The target was the putative phosphohistidine phosphatase SixA from Geovibrionaceae.

Target sequence: MLYLIRHGHAEDRSVWHDSDLKRPLVNRGVTRARKAFSRFIKLYPSPDIIFCSEALRALQTAEILHKLCGAEIVVTRELNPGASPMDYQKILDDLADDICTAVVGHEPDMSEFMSHYLTGGNLNIVFKKGSIAHIEDKQLINLIQQKVLI

Starting binder sequence: MFLKFSFEKVIFGKNPSAEARRELGAIAERYSRRYSEEYDRAHSRGELEDFLDELRLLSRFQEEMLDEARALRRRLRRRDAQ

In silico complex, binder last:
Amino acid sequence: MLYLIRHGHAEDRSVWHDSDLKRPLVNRGVTRARKAFSRFIKLYPSPDIIFCSEALRALQTAEILHKLCGAEIVVTRELNPGASPMDYQKILDDLADDICTAVVGHEPDMSEFMSHYLTGGNLNIVFKKGSIAHIEDKQLINLIQQKVLI
Amino acid sequence: MFLKFSFEKVIFGKNPSAEARRELGAIAERYSRRYSEEYDRAHSRGELEDFLDELRLLSRFQEEMLDEARALRRRLRRRDAQ
């Protein structure tokens, strides 16, 4: 079982003058993510593990989910912005078969991975910030926009 | 603070053998201790200037631990296939 999660709402890139990896969630992004994840774990199985990129906005999103469900966080540069579908696939290939995995990542990387993983490259998806793609057995079960959960 | 080095289910699933659990526990304990020692050393030297420096230190040790866990899994699978 796989959840692909786009990080929450972050500071605007156009006004951010430090390293992009240090660009954080805005307060509204934190609040919305907490509300959405609180609802999500009541409706769906909680993840056993969370992978996230080195980006602060991804880590903050992962930490919100961790605090709600207890799933441990693994940070990897393999998920940093620009990650390929193969980078995502490598993470999944090494996992045990019976765990639920959450991955907090970036666009367009996750949409590109989903297109590759589900269809061999023929899928076009709008994957908004804070959304959750729920995948089982290479089937998209649900794509849940954050707005639906708050 | 979340647990940083308890990943037995990532590599071995929810129900590892008693042997895998013991060896993974030893690996996790060793990496947790090494991370804490290196964190204290780097912090005292002023080498952790921002969260990204801290995060990269953590990520390095998590990666190394997962590599050891994968090696353990390969070893146990070879033995069990005999």

All structures and outcomes here were computed predictions, not experimental measurements.

In trial 1, with K14->Y and R70->H, the binder was predicted to grip the target worse. Both edits replaced a salt bridge with a hydrogen bond, Y14 to target D48 and H70 to the backbone of target D94. Losing charge pairing at two acidic sites may have been the cost.

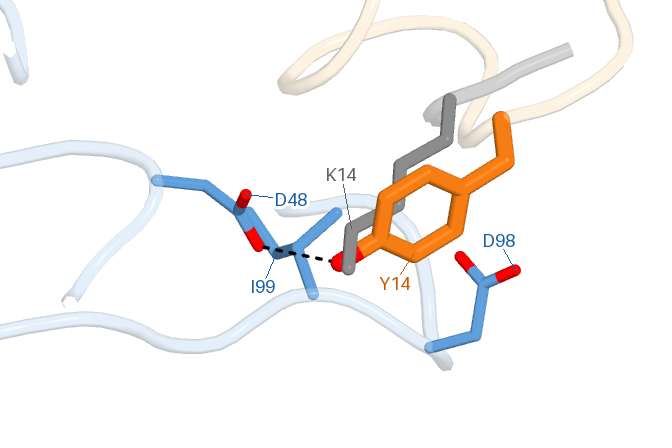
K14->Y near target D48, D98 and I99, with the old side chain gray, the new one orange and target residues blue. Each close-up shows one of several predicted models, with close polar atoms joined by dashes; a bond that most other predictions lack is treated as absent in the text.

In trial 2, the model estimated that F7->W, K14->R and F51->D greatly diminished binding. No reliable pose emerged, so the cause was unclear. Binder F7 had rested on target I49, E72 and V74, and binder F51 on target K22 and L56, where extra bulk or a negative charge might have fitted poorly.

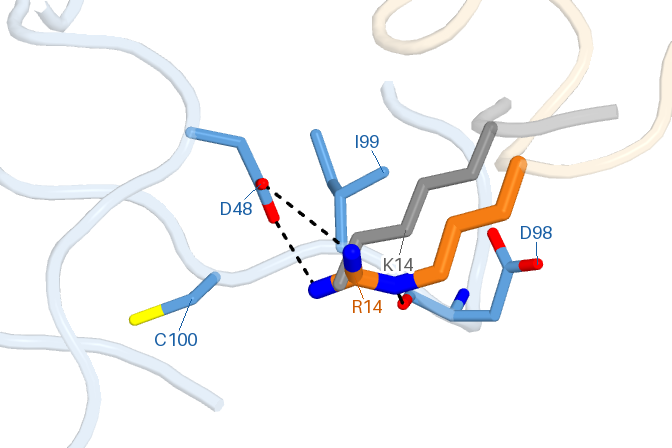
K14->R near target D48, D98, I99 and C100.

For F2->H, V10->A and L66->E in trial 3, the predicted outcome against the parent sequence was a loss. H2 gave up the phenylalanine's contacts with target H66 and I73. A10 kept its backbone hydrogen bond to target A96 but, like binder F7, lost target I49, suggesting a thinner hydrophobic interface.

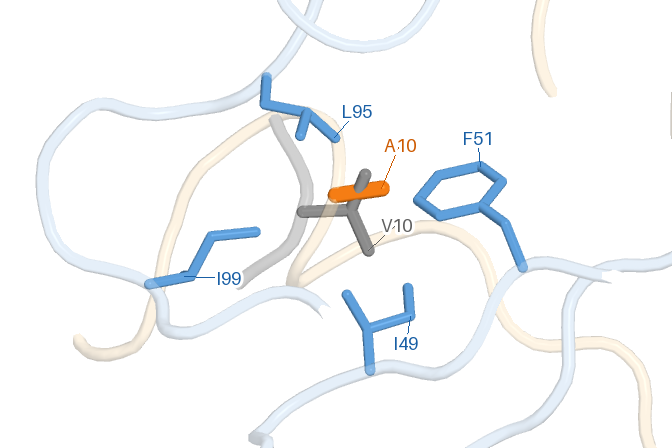
V10->A near target I49, F51, L95 and I99.

Predicted binding after S6->G and K14->H in trial 4 remained comparable. Binder S6 had only grazed target E72. H14 hydrogen-bonded to target D48 and D98 and still lay against I99, perhaps making up for the missing salt bridge. The parent sequence was kept.

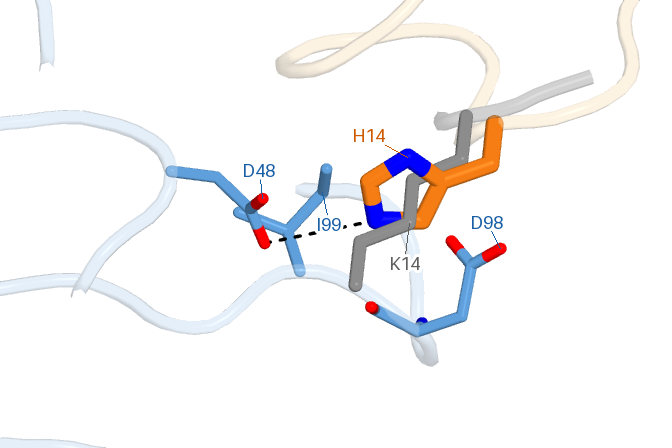
K14->H near target D48, D98 and I99.

With K14->S and Q62->L in trial 5, the binder was predicted to grip far worse, and it could not be placed with confidence. Binder Q62 had hydrogen-bonded to the strand backbone at target I73 and V75, which a leucine side chain cannot do. Serine also lacked the lysine's reach and charge.

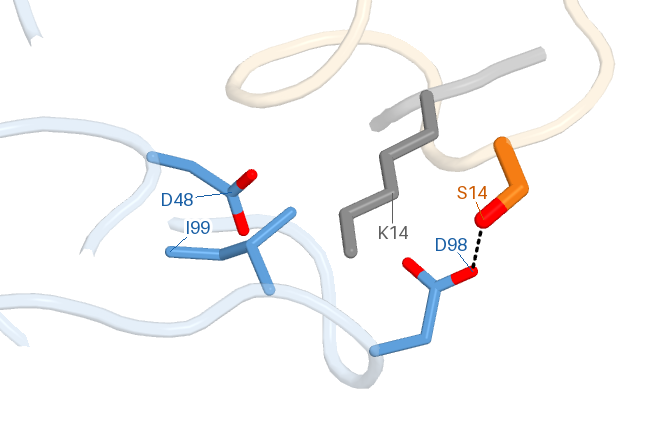
K14->S near target D48, D98 and I99.

The model estimated that L3->Y and R56->K diminished binding in trial 6. Y3 moved from target E72 to E63 and I73, while neighboring binder F2 lost target H66 and I73, possibly displaced by the new ring. K56 preserved the salt bridge to target E54 but not the arginine's packing.

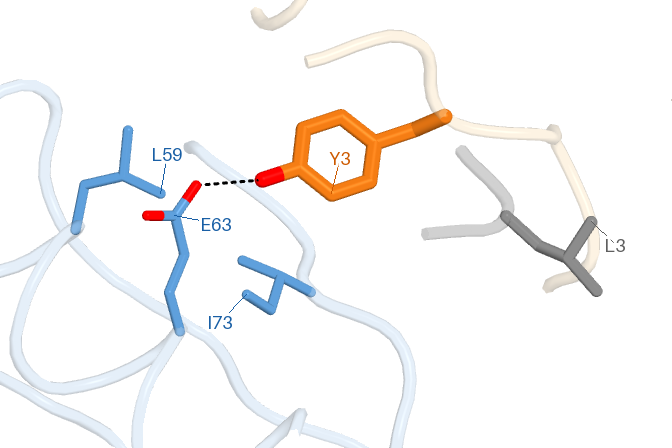
L3->Y near target L59, E63 and I73, with the old binder superimposed on the new pose.

For F12->L, L52->Y and R56->N in trial 7, the predicted outcome was a large loss. No dependable pose was available to explain it. Binder L52 had sat against target L21, and asparagine could not have reproduced the salt bridge from binder R56 to target E54.

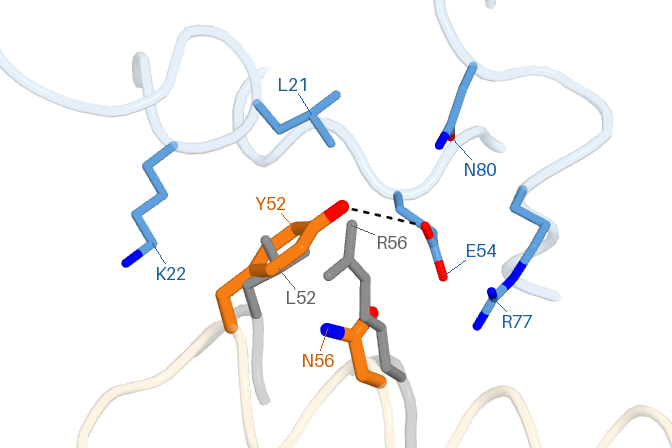
L52->Y and R56->N near target L21, K22, E54, R77 and N80.

Predicted binding after F2->N, K14->M and L66->R in trial 8 deteriorated sharply. N2 left target H66 and I73, and M14 touched target D48 without pairing with its charge. Binder S59 and Q62 each lost a hydrogen bond to the target strand, so the disruption appeared widespread.

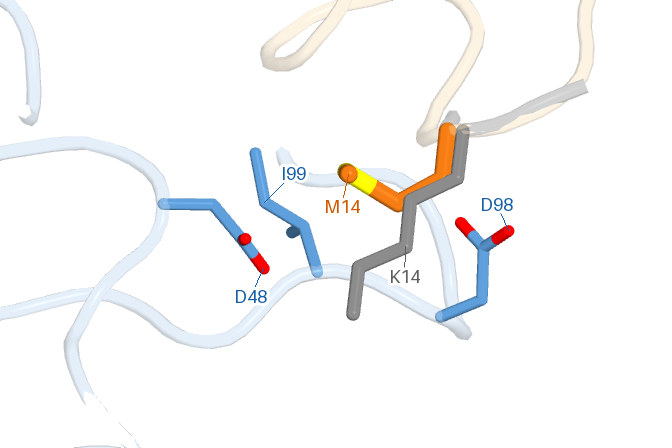
K14->M near target D48, D98 and I99.

With Q62->S and M65->L in trial 9, the binder was predicted to grip far worse. Binder position 65 made no lasting contact either way, whereas S62 lost all the glutamine's contacts with target I73, V74 and V75. Serine was probably too short to reach the strand, although the edits were not tested separately.

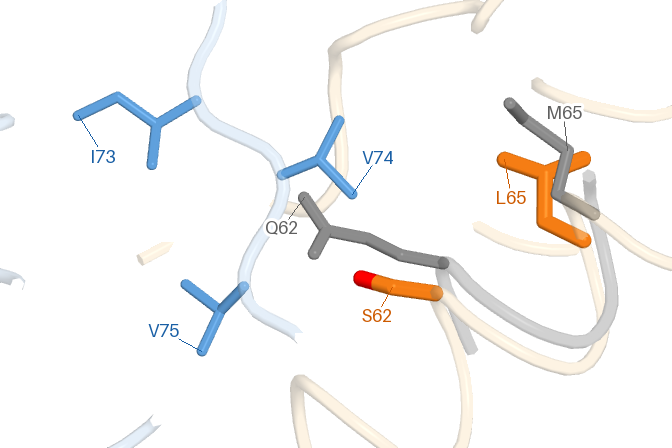
Q62->S and M65->L near target I73, V74 and V75.

In trial 10, the model estimated that L55->K, Q62->N and R73->Q diminished binding. The shorter N62 kept the backbone hydrogen bond to target V75 but missed I73. K55 retained only target L59 from the leucine's contacts, and Q73 lost the salt bridge to target D94. Any of these could have contributed.

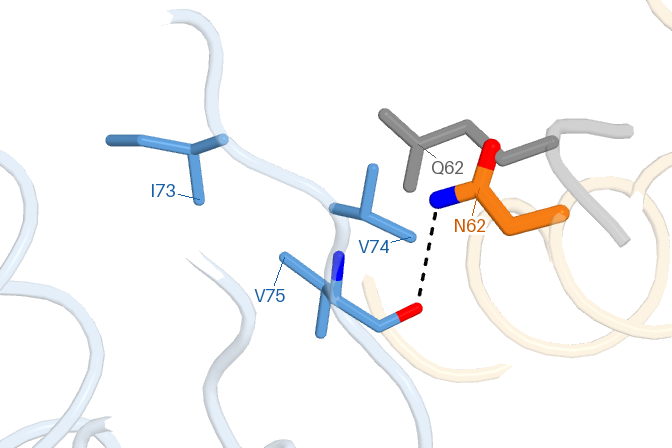
Q62->N near target I73, V74 and V75.

For V10->A and F51->R in trial 11, the predicted outcome was a gain. A10 kept both target I49 and the backbone bond to A96, and R51 stayed on target L56 while leaving K22. Binder S59 switched its hydrogen bond from target V75 to E54, and binder L66 settled onto target V74. Arginine may have suited the acidic surroundings, but neither edit was isolated. This became the parent sequence.

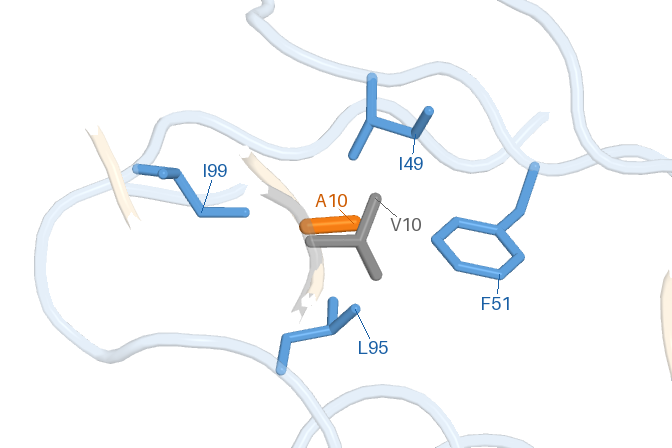
V10->A near target I49, F51, L95 and I99.

Predicted binding after K14->R and D50->T in trial 12 deteriorated sharply. R14 kept the salt bridge to target D48 and added a hydrogen bond to D98, but no longer packed against D98 or I99. T50 lost the salt bridge to target K22, and binder S59 let go of target E54, both plausible costs.

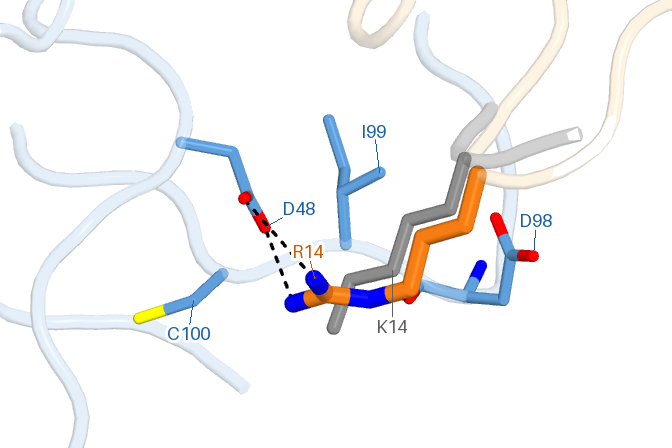
K14->R near target D48, D98, I99 and C100.

With L3->N and F7->Y in trial 13, the binder was predicted to grip worse. N3 preserved the leucine's contacts with target E72, including a backbone hydrogen bond. Y7 held target V74 but lost I49, suggesting that a hydroxyl was unwelcome on this nonpolar patch.

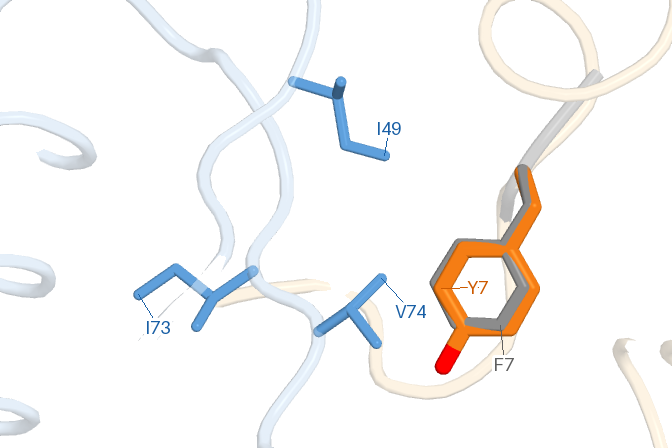
F7->Y near target I49, I73 and V74.

The model estimated that L3->N, E8->I and K14->R greatly diminished binding in trial 14. N3 lacked the backbone bond to target E72, binder F2 lost target L59 and I73, and R14 lost target I99. Binder position 8 stayed out of contact. These scattered changes did not single out an edit.

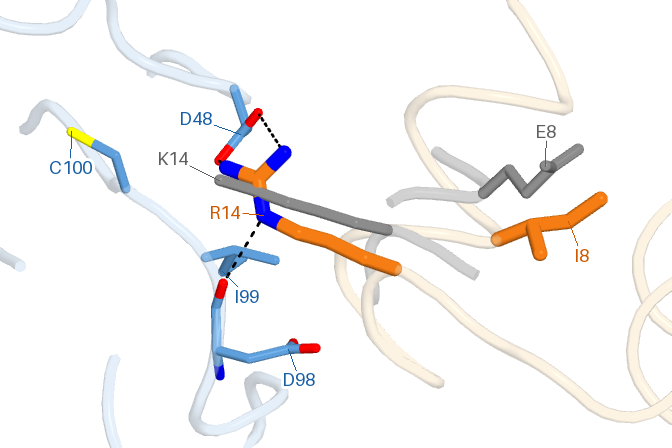
K14->R and E8->I near target D48, D98, I99 and C100.

For L3->S and K14->R in trial 15, the predicted outcome was a large loss. S3 only brushed target E72 and lost the backbone bond, perhaps loosening the binder's N-terminal loop. R14 still paired with target D48 but shed its packing, and binder S59 again released target E54.

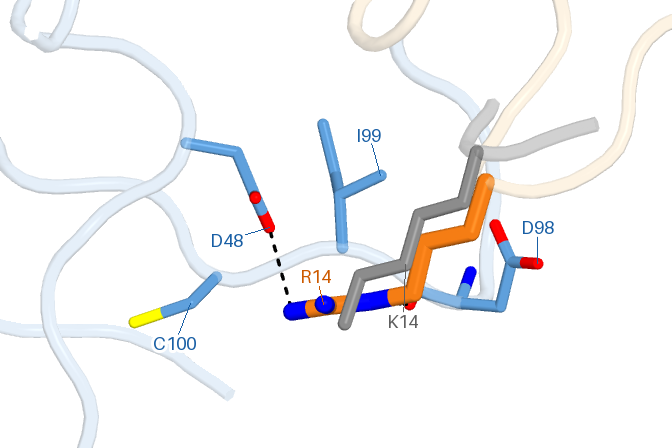
K14->R near target D48, D98, I99 and C100.

Predicted binding after L3->N, L55->A and D80->A in trial 16 improved. N3 kept both interactions with target E72, and binder position 80 remained out of contact. A55 largely gave up the leucine's contact with target L59, yet binder L52 reached target E54 and binder S59 gained backbone hydrogen bonds to target V75 and R77. The smaller side chain may have let the helix sit closer. All three edits entered the parent sequence.

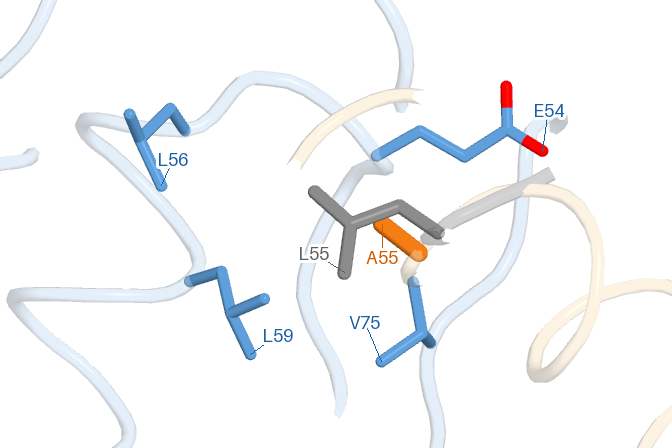
L55->A near target E54, L56, L59 and V75.

With F2->Y, A10->V and A55->G in trial 17, the binder was predicted to grip far worse. Y2 added target E72 and V10 regained target I49, but binder N3 lost its packing on E72 and binder S59 lost target E54. G55 only skimmed target V75, and glycine may also have destabilized the helix.

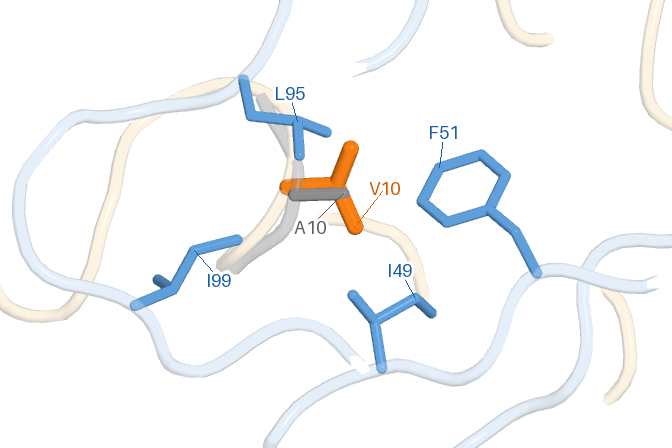
A10->V near target I49, F51, L95 and I99.

In trial 18, the model estimated that K14->R and S36->A left binding essentially unchanged. R14 kept the salt bridge to target D48 and added a hydrogen bond to D98 while losing I99. Binder position 36 made no lasting contact. Arginine thus seemed tolerable here, so the earlier losses could not be blamed on it alone. The parent sequence was kept.

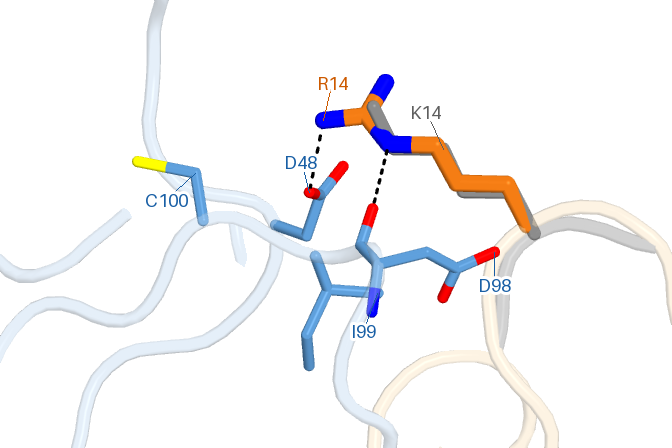
K14->R near target D48, D98, I99 and C100.

The best design came from trial 16. It carried L3->N, V10->A, F51->R, L55->A and D80->A, and was predicted to bind far better than the start, with a confidently modelled interface.

Final binder sequence: MFNKFSFEKAIFGKNPSAEARRELGAIAERYSRRYSEEYDRAHSRGELEDRLDEARLLSRFQEEMLDEARALRRRLRRRAAQ

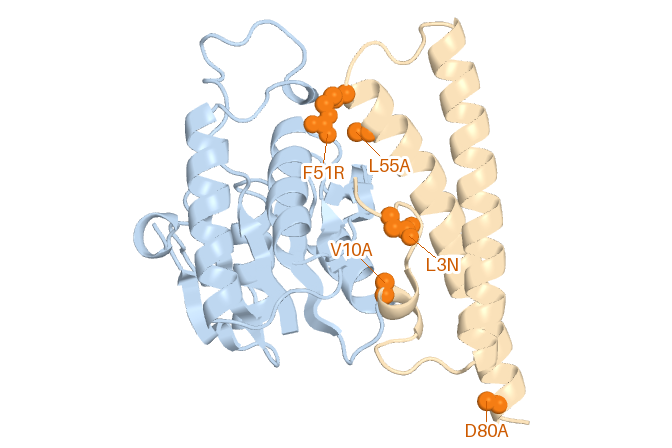
The final complex, with the target pale blue, the binder pale orange and side chains that differ from the start as orange spheres.

Overall, the predictions favored hydrogen bonds to the target strand, supplied by binder Q62 at target I73 and V75 and by binder S59 at target V75, R77 and nearby E54. Phenylalanines at binder positions 2 and 7 covered target H66 and I73, and I49 and V74, respectively, while binder L52 and L66 rested on target L21 and V74. Binder N3 and A10 anchored target E72 and A96 through backbone bonds.

The favored charges were complementary. Binder K9 and K14 met target D48, binder R51, R56 and R70 met target E63, E54 and D94, respectively, and binder D50 met target K22. Histidine or arginine could be tolerated at binder position 14, and the best design had small alanines at 10 and 55. Although edits always came in combination, the predictions argued against replacing Q62 with shorter or nonpolar residues, substituting either phenylalanine, placing glycine at 55, or removing the charges at 50 and 56.